# Fitting a minibinder to a basic helix and its neighboring loops on an O-methyltransferase

The chemical problem at this site was how to cover nonpolar surface surrounded by charged and polar groups. The target, an O-methyltransferase from Mycoplasmatota, presented a helix with glycines and a leucine set between arginines, beside loops carrying lysines, histidines and an aspartate.

Target sequence: MKTTISNIKNKALEEKVPIISAEGLLFLKKAIKDYQVKDILEIGSAVGYSAIEMAQIANHVTTIERDPQMVEKAKLNIKELGLEEKITLIFNDALSDEINFEERFDLIFIDAAKAQYEKFFNKYAPYLKPTGIIVTDNLNFHHLDINRVSRGTKGLIKRLNAFKLFLQNHSDYETVFSDIGDGMSISRRVSK

Starting binder, 64 residues: MKKLLTEEEKKELVKEFLEAMENVFPGSPYDGDPDFIAFEKLEKELKKILSEEELEKVYEKIEQ

This is the structural model for those sequences.
Amino acid sequence: MKTTISNIKNKALEEKVPIISAEGLLFLKKAIKDYQVKDILEIGSAVGYSAIEMAQIANHVTTIERDPQMVEKAKLNIKELGLEEKITLIFNDALSDEINFEERFDLIFIDAAKAQYEKFFNKYAPYLKPTGIIVTDNLNFHHLDINRVSRGTKGLIKRLNAFKLFLQNHSDYETVFSDIGDGMSISRRVSK
Amino acid sequence: MKKLLTEEEKKELVKEFLEAMENVFPGSPYDGDPDFIAFEKLEKELKKILSEEELEKVYEKIEQ
Repeated sequence: MKTTISNIKNKALEEKVPIISAEGLLFLKKAIKDYQVKDILEIGSAVGYSAIEMAQIANHVTTIERDPQMVEKAKLNIKELGLEEKITLIFNDALSDEINFEERFDLIFIDAAKAQYEKFFNKYAPYLKPTGIIVTDNLNFHHLDINRVSRGTKGLIKRLNAFKLFLQNHSDYETVFSDIGDGMSISRRVSK
Repeated sequence: MKKLLTEEEKKELVKEFLEAMENVFPGSPYDGDPDFIAFEKLEKELKKILSEEELEKVYEKIEQ
């Protein structure tokens, strides 16, 4: 049986595994091309779909996933596509002190636990090359009816909005926001 | 008949809820996100078990 990128995407959609939207993927691929990205760090692999798509046009993708079921699926998908030399999958919590890199990245893609976006940004921004970009996905809860969500969910929305404010007020990075997909951003180091 | 929880069991459930909040995956509810579903399930259980005062303290931690 042959695995294709299209089959991986369709199976994830059938199983309701969260993957980047088609519009979000186009946005991400355009950023990769416009900024001449070669080396990518991704936080949140899921089944590996976005890592695999990025590996088609970038030199190398390092991706971190903490969910063991997702890691097993991502490992299989990467192996079946013959992408083991282009994609390094790390099974760990992205906030673990065990993760350290000697290399730097042209693009850091944050697509993981929303309440931890500021922590991911602060931990991994130091690994960004001077001309690199940080792309964040899923900045909005586009499909929630704000008038029908629980108080707990309103708290999550408040935390995500605080992250957007954190980006807007950051002294070292300038950020552009877009409503494409579920809400995306590109952050770049400001020129001094 | 519901199982009565000790104070220590209540604290553990609150801890689990707050940890679930920190780990909510960025997908939406229509995507079947298991972390979001678990978060909502834990919130419903806390509402059944905690007093109004206890629940308010939990929400204050989320809303910081």

Every structure and binding outcome described here was computed rather than measured. Each mutant was made from, and compared with, the best design up to that point, called the template.

## The helical face

M21->F, in the binder's first helix, gave a better predicted binder. The methionine had rested against target L156 and R159, and the phenylalanine kept both while also reaching A115 and G155. Small residues like these leave room for a flat ring, which probably covered the patch more fully. Several contacts elsewhere shifted too, and this mutant became the template.

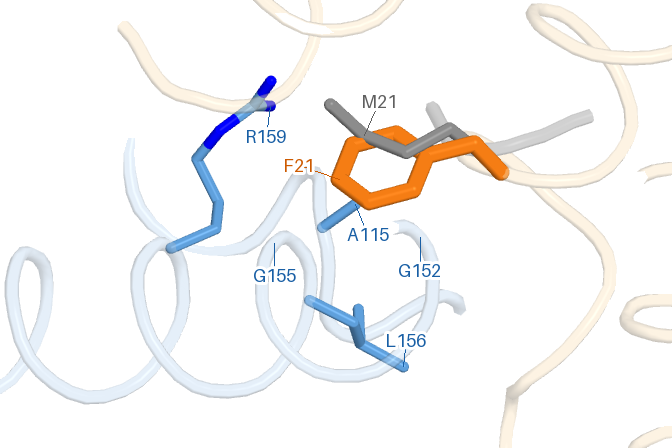
Binder change M21->F, with the old side chain gray, the new one orange, and target A115, G152, G155, L156 and R159 blue. The close-ups each come from a single predicted structure, whose polar contacts are dashed; the discussion ignores those that don't recur across predictions.

In the third helix, Y59->F was predicted to be neutral. Either ring lay against target R151, suggesting that the tyrosine hydroxyl added little. The template kept its tyrosine.

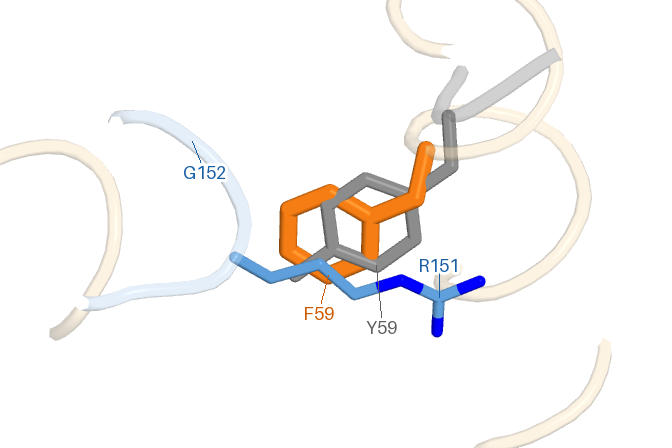
Binder change Y59->F beside target R151 and G152.

F17->I, in the first helix, was computed to be strongly unfavorable. The phenylalanine had only grazed target G152, yet with isoleucine the binder could not be placed reliably on the target. So slight a contact does not explain the loss. The ring may instead have supported the binder's own fold.

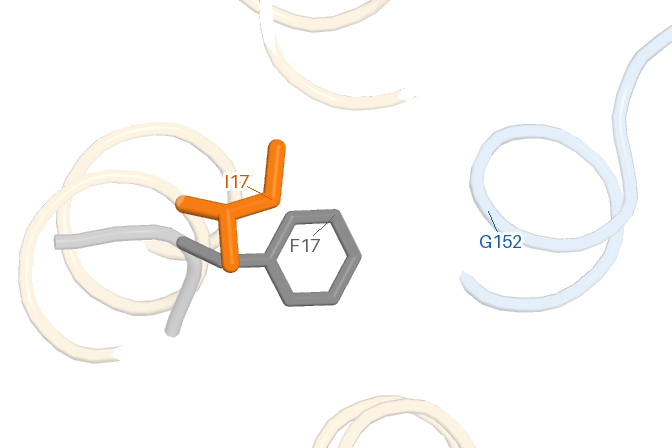
Binder change F17->I near target G152.

## The binder's loop and its flanking helices

F25->D, in the loop after the first helix, produced a much better predicted binder. The phenylalanine had touched target L156 and shared a backbone hydrogen bond with K114. The aspartate instead sat against target A112 and formed a salt bridge with K114, despite lying near the like charge of D111.

Alongside it, binder V24 regained target L156, while binder P26 picked up target F141 and a backbone hydrogen bond to H142. Hydrogen bonds to target Q116 and D182 were lost. A small polar side chain seemed to suit this spot and to let the loop settle differently. The template now carried M21->F/F25->D.

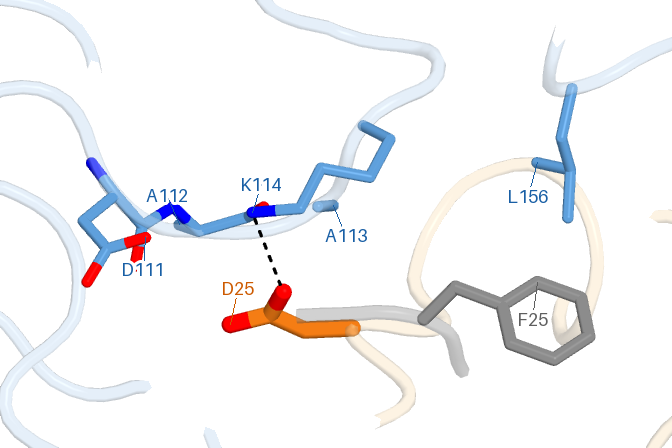
Binder change F25->D with target D111, A112, A113, K114 and L156.

D35->N, in the second helix, was predicted to be harmless but was not retained. Neither side chain held a lasting contact with the target, so the charge here appeared unimportant. Binder F36 lost touch with target L144 at no evident cost.

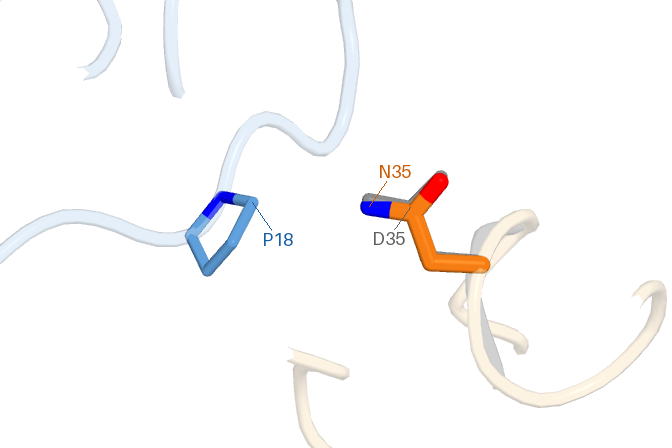
Binder change D35->N with target P18.

The predicted effect of V14->I, in the first helix, was negligible. Neither residue engaged the target, leaving the extra carbon nothing to cover at the interface. Valine stayed.

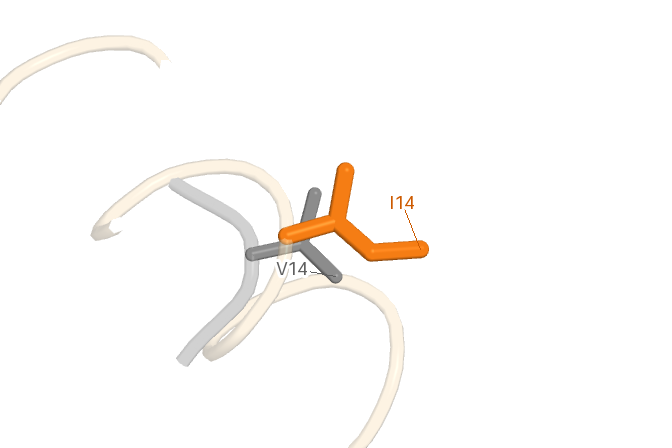
Binder change V14->I, with no target residue close enough to draw.

Back in the loop, D25->N was predicted to be neutral. Asparagine kept the contact with target A112, replaced the K114 salt bridge with a hydrogen bond, and bonded to the backbone of D111. Relief from charge repulsion may have offset the lost ion pair. The advantage over phenylalanine therefore seemed to come from size and polarity, with no need for a negative charge. Aspartate remained in the template.

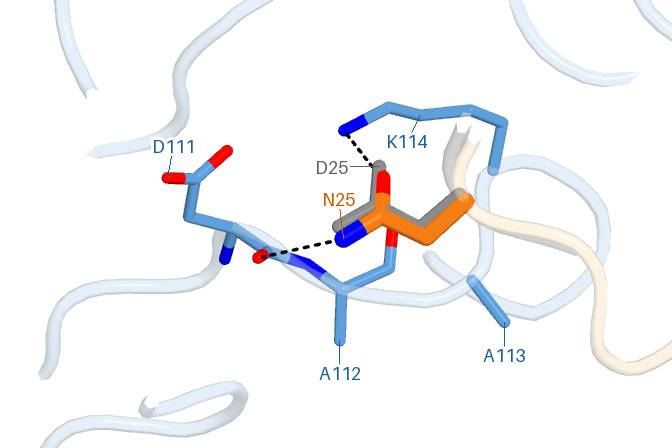
Binder change D25->N among target D111, A112, A113 and K114.

## The start of the target helix

E43->H, in the binder's second helix, gave an equally good predicted binder. Glutamate had hydrogen-bonded to target S150 and the backbone of G152, whereas histidine leaned on R151. Binder E40 took over the bond to target S150, and binder I62 and E63 met target G155 and K158, respectively. These gains plausibly balanced the losses, and the template was unchanged.

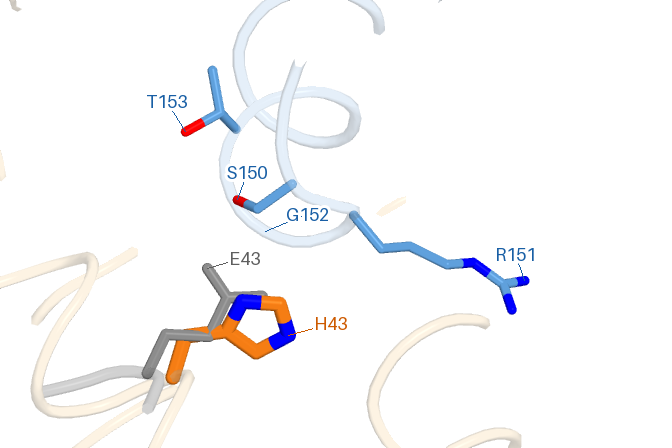
Binder change E43->H facing target S150, R151, G152 and T153.

At the same position, E43->Y was computed to be neither favorable nor unfavorable. The ring gave up the glutamate's hydrogen bonds and spread across target S150, R151 and G152, while binder E40 again bonded to target S150. This edge apparently accepted either polar bonding or surface coverage. Glutamate was kept.

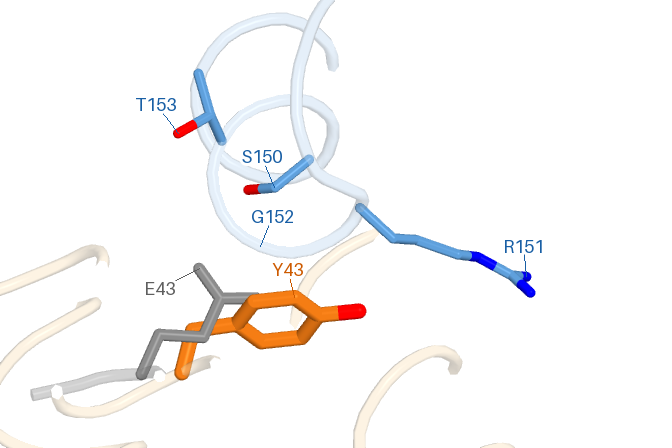
Binder change E43->Y beside target S150, R151, G152 and T153.

## Around target H142 and R159

S28->I, in the binder's loop, was predicted to be deleterious. Serine had nestled against target H142, but isoleucine found no stable partner. Binder G27 also lost its backbone hydrogen bond to target H142, and binder P29 came away from target H142 and L144. The branched side chain probably disturbed this whole stretch, and it was not carried forward.

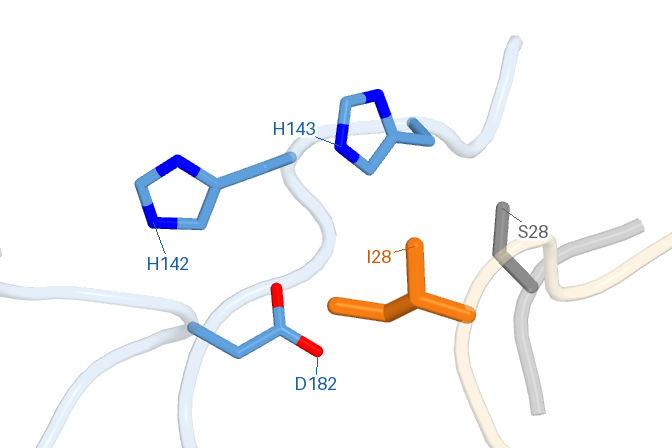
Binder change S28->I with target H142, H143 and D182.

F21->E, in the first helix, made a far poorer predicted binder. Glutamate still touched target L156 and R159, even forming a salt bridge with the arginine, but it no longer covered A115 or G155. The binder shifted, and its E22 lost its own salt bridge to target R159. The new ion pair thus only replaced an existing one, probably at the price of burying a charge on a nonpolar patch. Phenylalanine stayed.

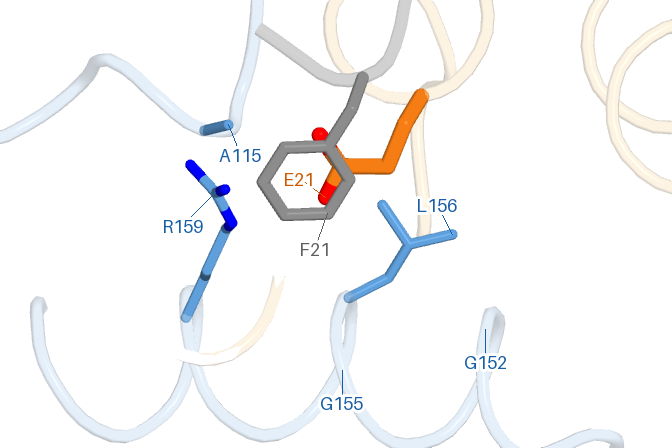
Binder change F21->E with target A115, G152, G155, L156 and R159.

For the adjacent E22->I, the predicted effect was negative. Isoleucine preserved the contact with target Q116 but could not pair with R159, and binder P26 lost its hydrogen bond to target H142. The salt bridge appeared worth having from this position, and the template kept glutamate.

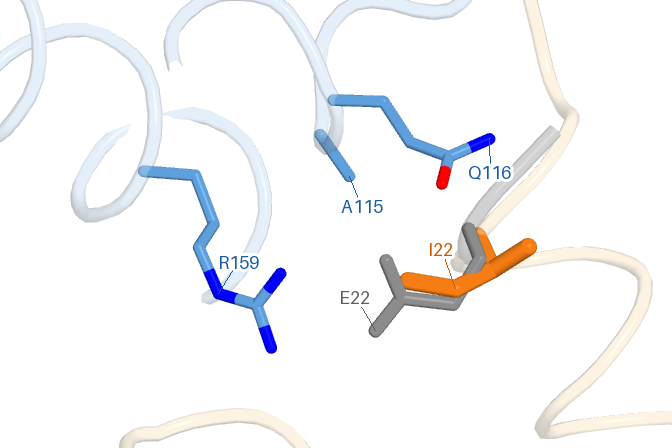
Binder change E22->I near target A115, Q116 and R159.

Q64->W, at the binder's C-terminus, was computed to be unfavorable and was dropped. Glutamine had only brushed target R159, while tryptophan lay against it. Binder E22 gained a backbone hydrogen bond to target Q116, and binder F36 lost target L144. Since that loss also occurred in neutral mutants, the contacts offered no clear explanation.

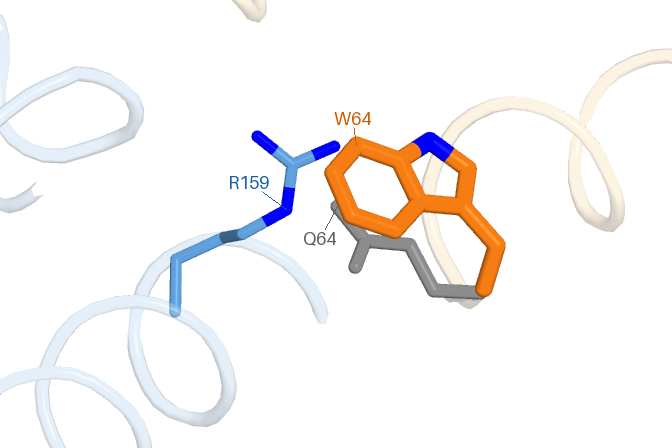
Binder change Q64->W beside target R159.

## Along the binder's loop

G32->Y was predicted to be harmful. Tyrosine made fuller contact with target K16 than glycine had, but binder S28 and P29 left target H142, and P29 also left target L144. Glycine allows backbone angles that other residues resist, so the loop may have needed it to hold its shape. It remained in the template.

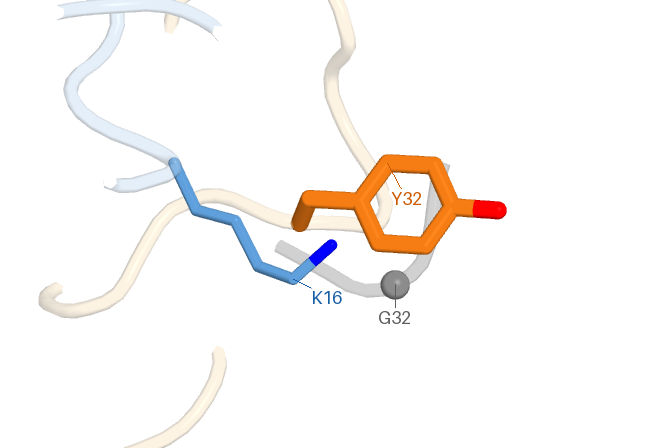
Binder change G32->Y next to target K16.

With V24->N, the mutant was a poorer predicted binder. Valine had covered target L156, whereas asparagine only skimmed A113 and K114. A new backbone hydrogen bond from binder P26 to target K114 apparently did not make up for the lost nonpolar contact, and valine was retained.

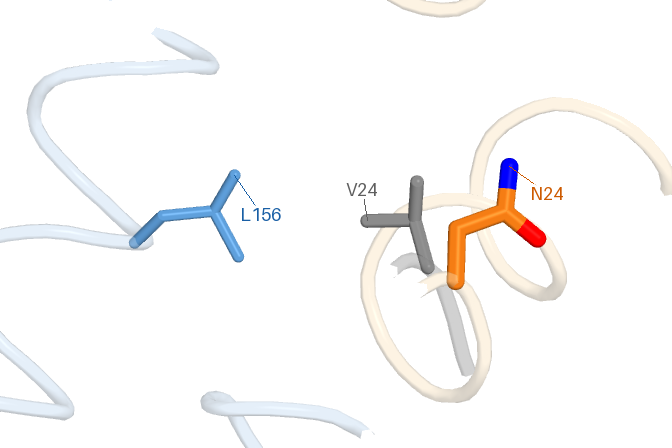
Binder change V24->N with target L156.

G27->I had a negative predicted effect and was not kept. The backbone hydrogen bond to target H142 survived, and isoleucine added contacts with target V17 and P18. Elsewhere, bonds to target Q116 appeared and binder F36 lost target L144. These contacts do not account for the result, although strain from a branched residue in the loop is one possibility.

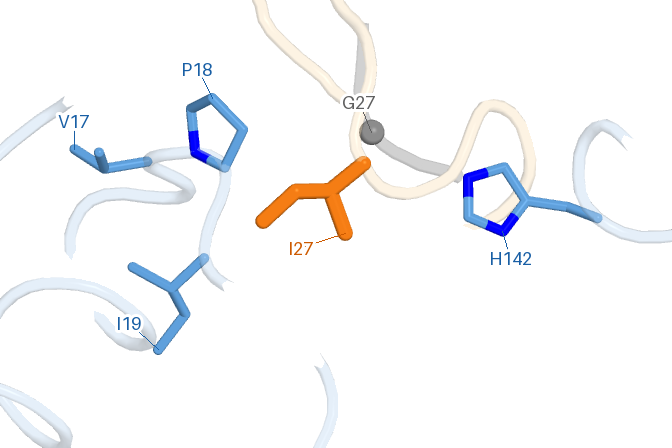
Binder change G27->I with target V17, P18, I19 and H142.

## What this target wants from a binder

The best design overall carried M21->F/F25->D and was a much better predicted binder than the start.

Final sequence: MKKLLTEEEKKELVKEFLEAFENVDPGSPYDGDPDFIAFEKLEKELKKILSEEELEKVYEKIEQ

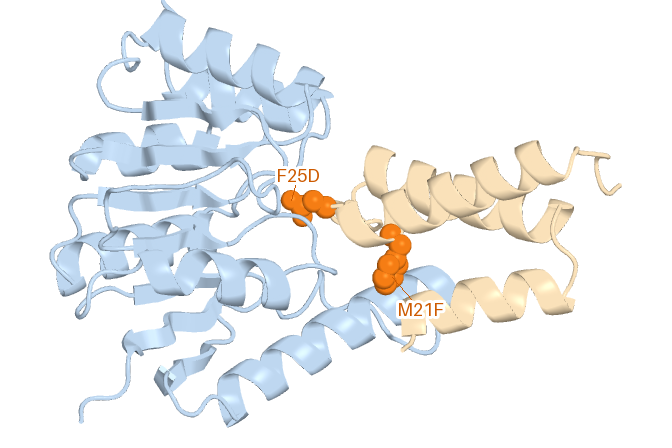
The final complex, with the target pale blue, the binder pale orange, and side chains that differ from the start as orange spheres.

The predictions favored a nonpolar center, with binder F21 over target A115, G155 and L156, and binder V24 also against that leucine. Beside it, they favored a small polar residue at binder position 25, aspartate or asparagine, facing target K114, and glutamate at binder position 22 to pair with target R159. Binder F36 and F39 added nonpolar contacts, and binder E56 and E63 paired with target R151, though none of these four was varied.

The models also preferred keeping binder F17 and the small loop residues G27, S28 and G32, while binder positions 14, 35, 43 and 59 tolerated the changes tried. They disfavored an acid at binder position 21, isoleucine at 22, asparagine at 24, and bulk at 25, 27, 28, 32 or 64, even where a larger side chain touched more of the target.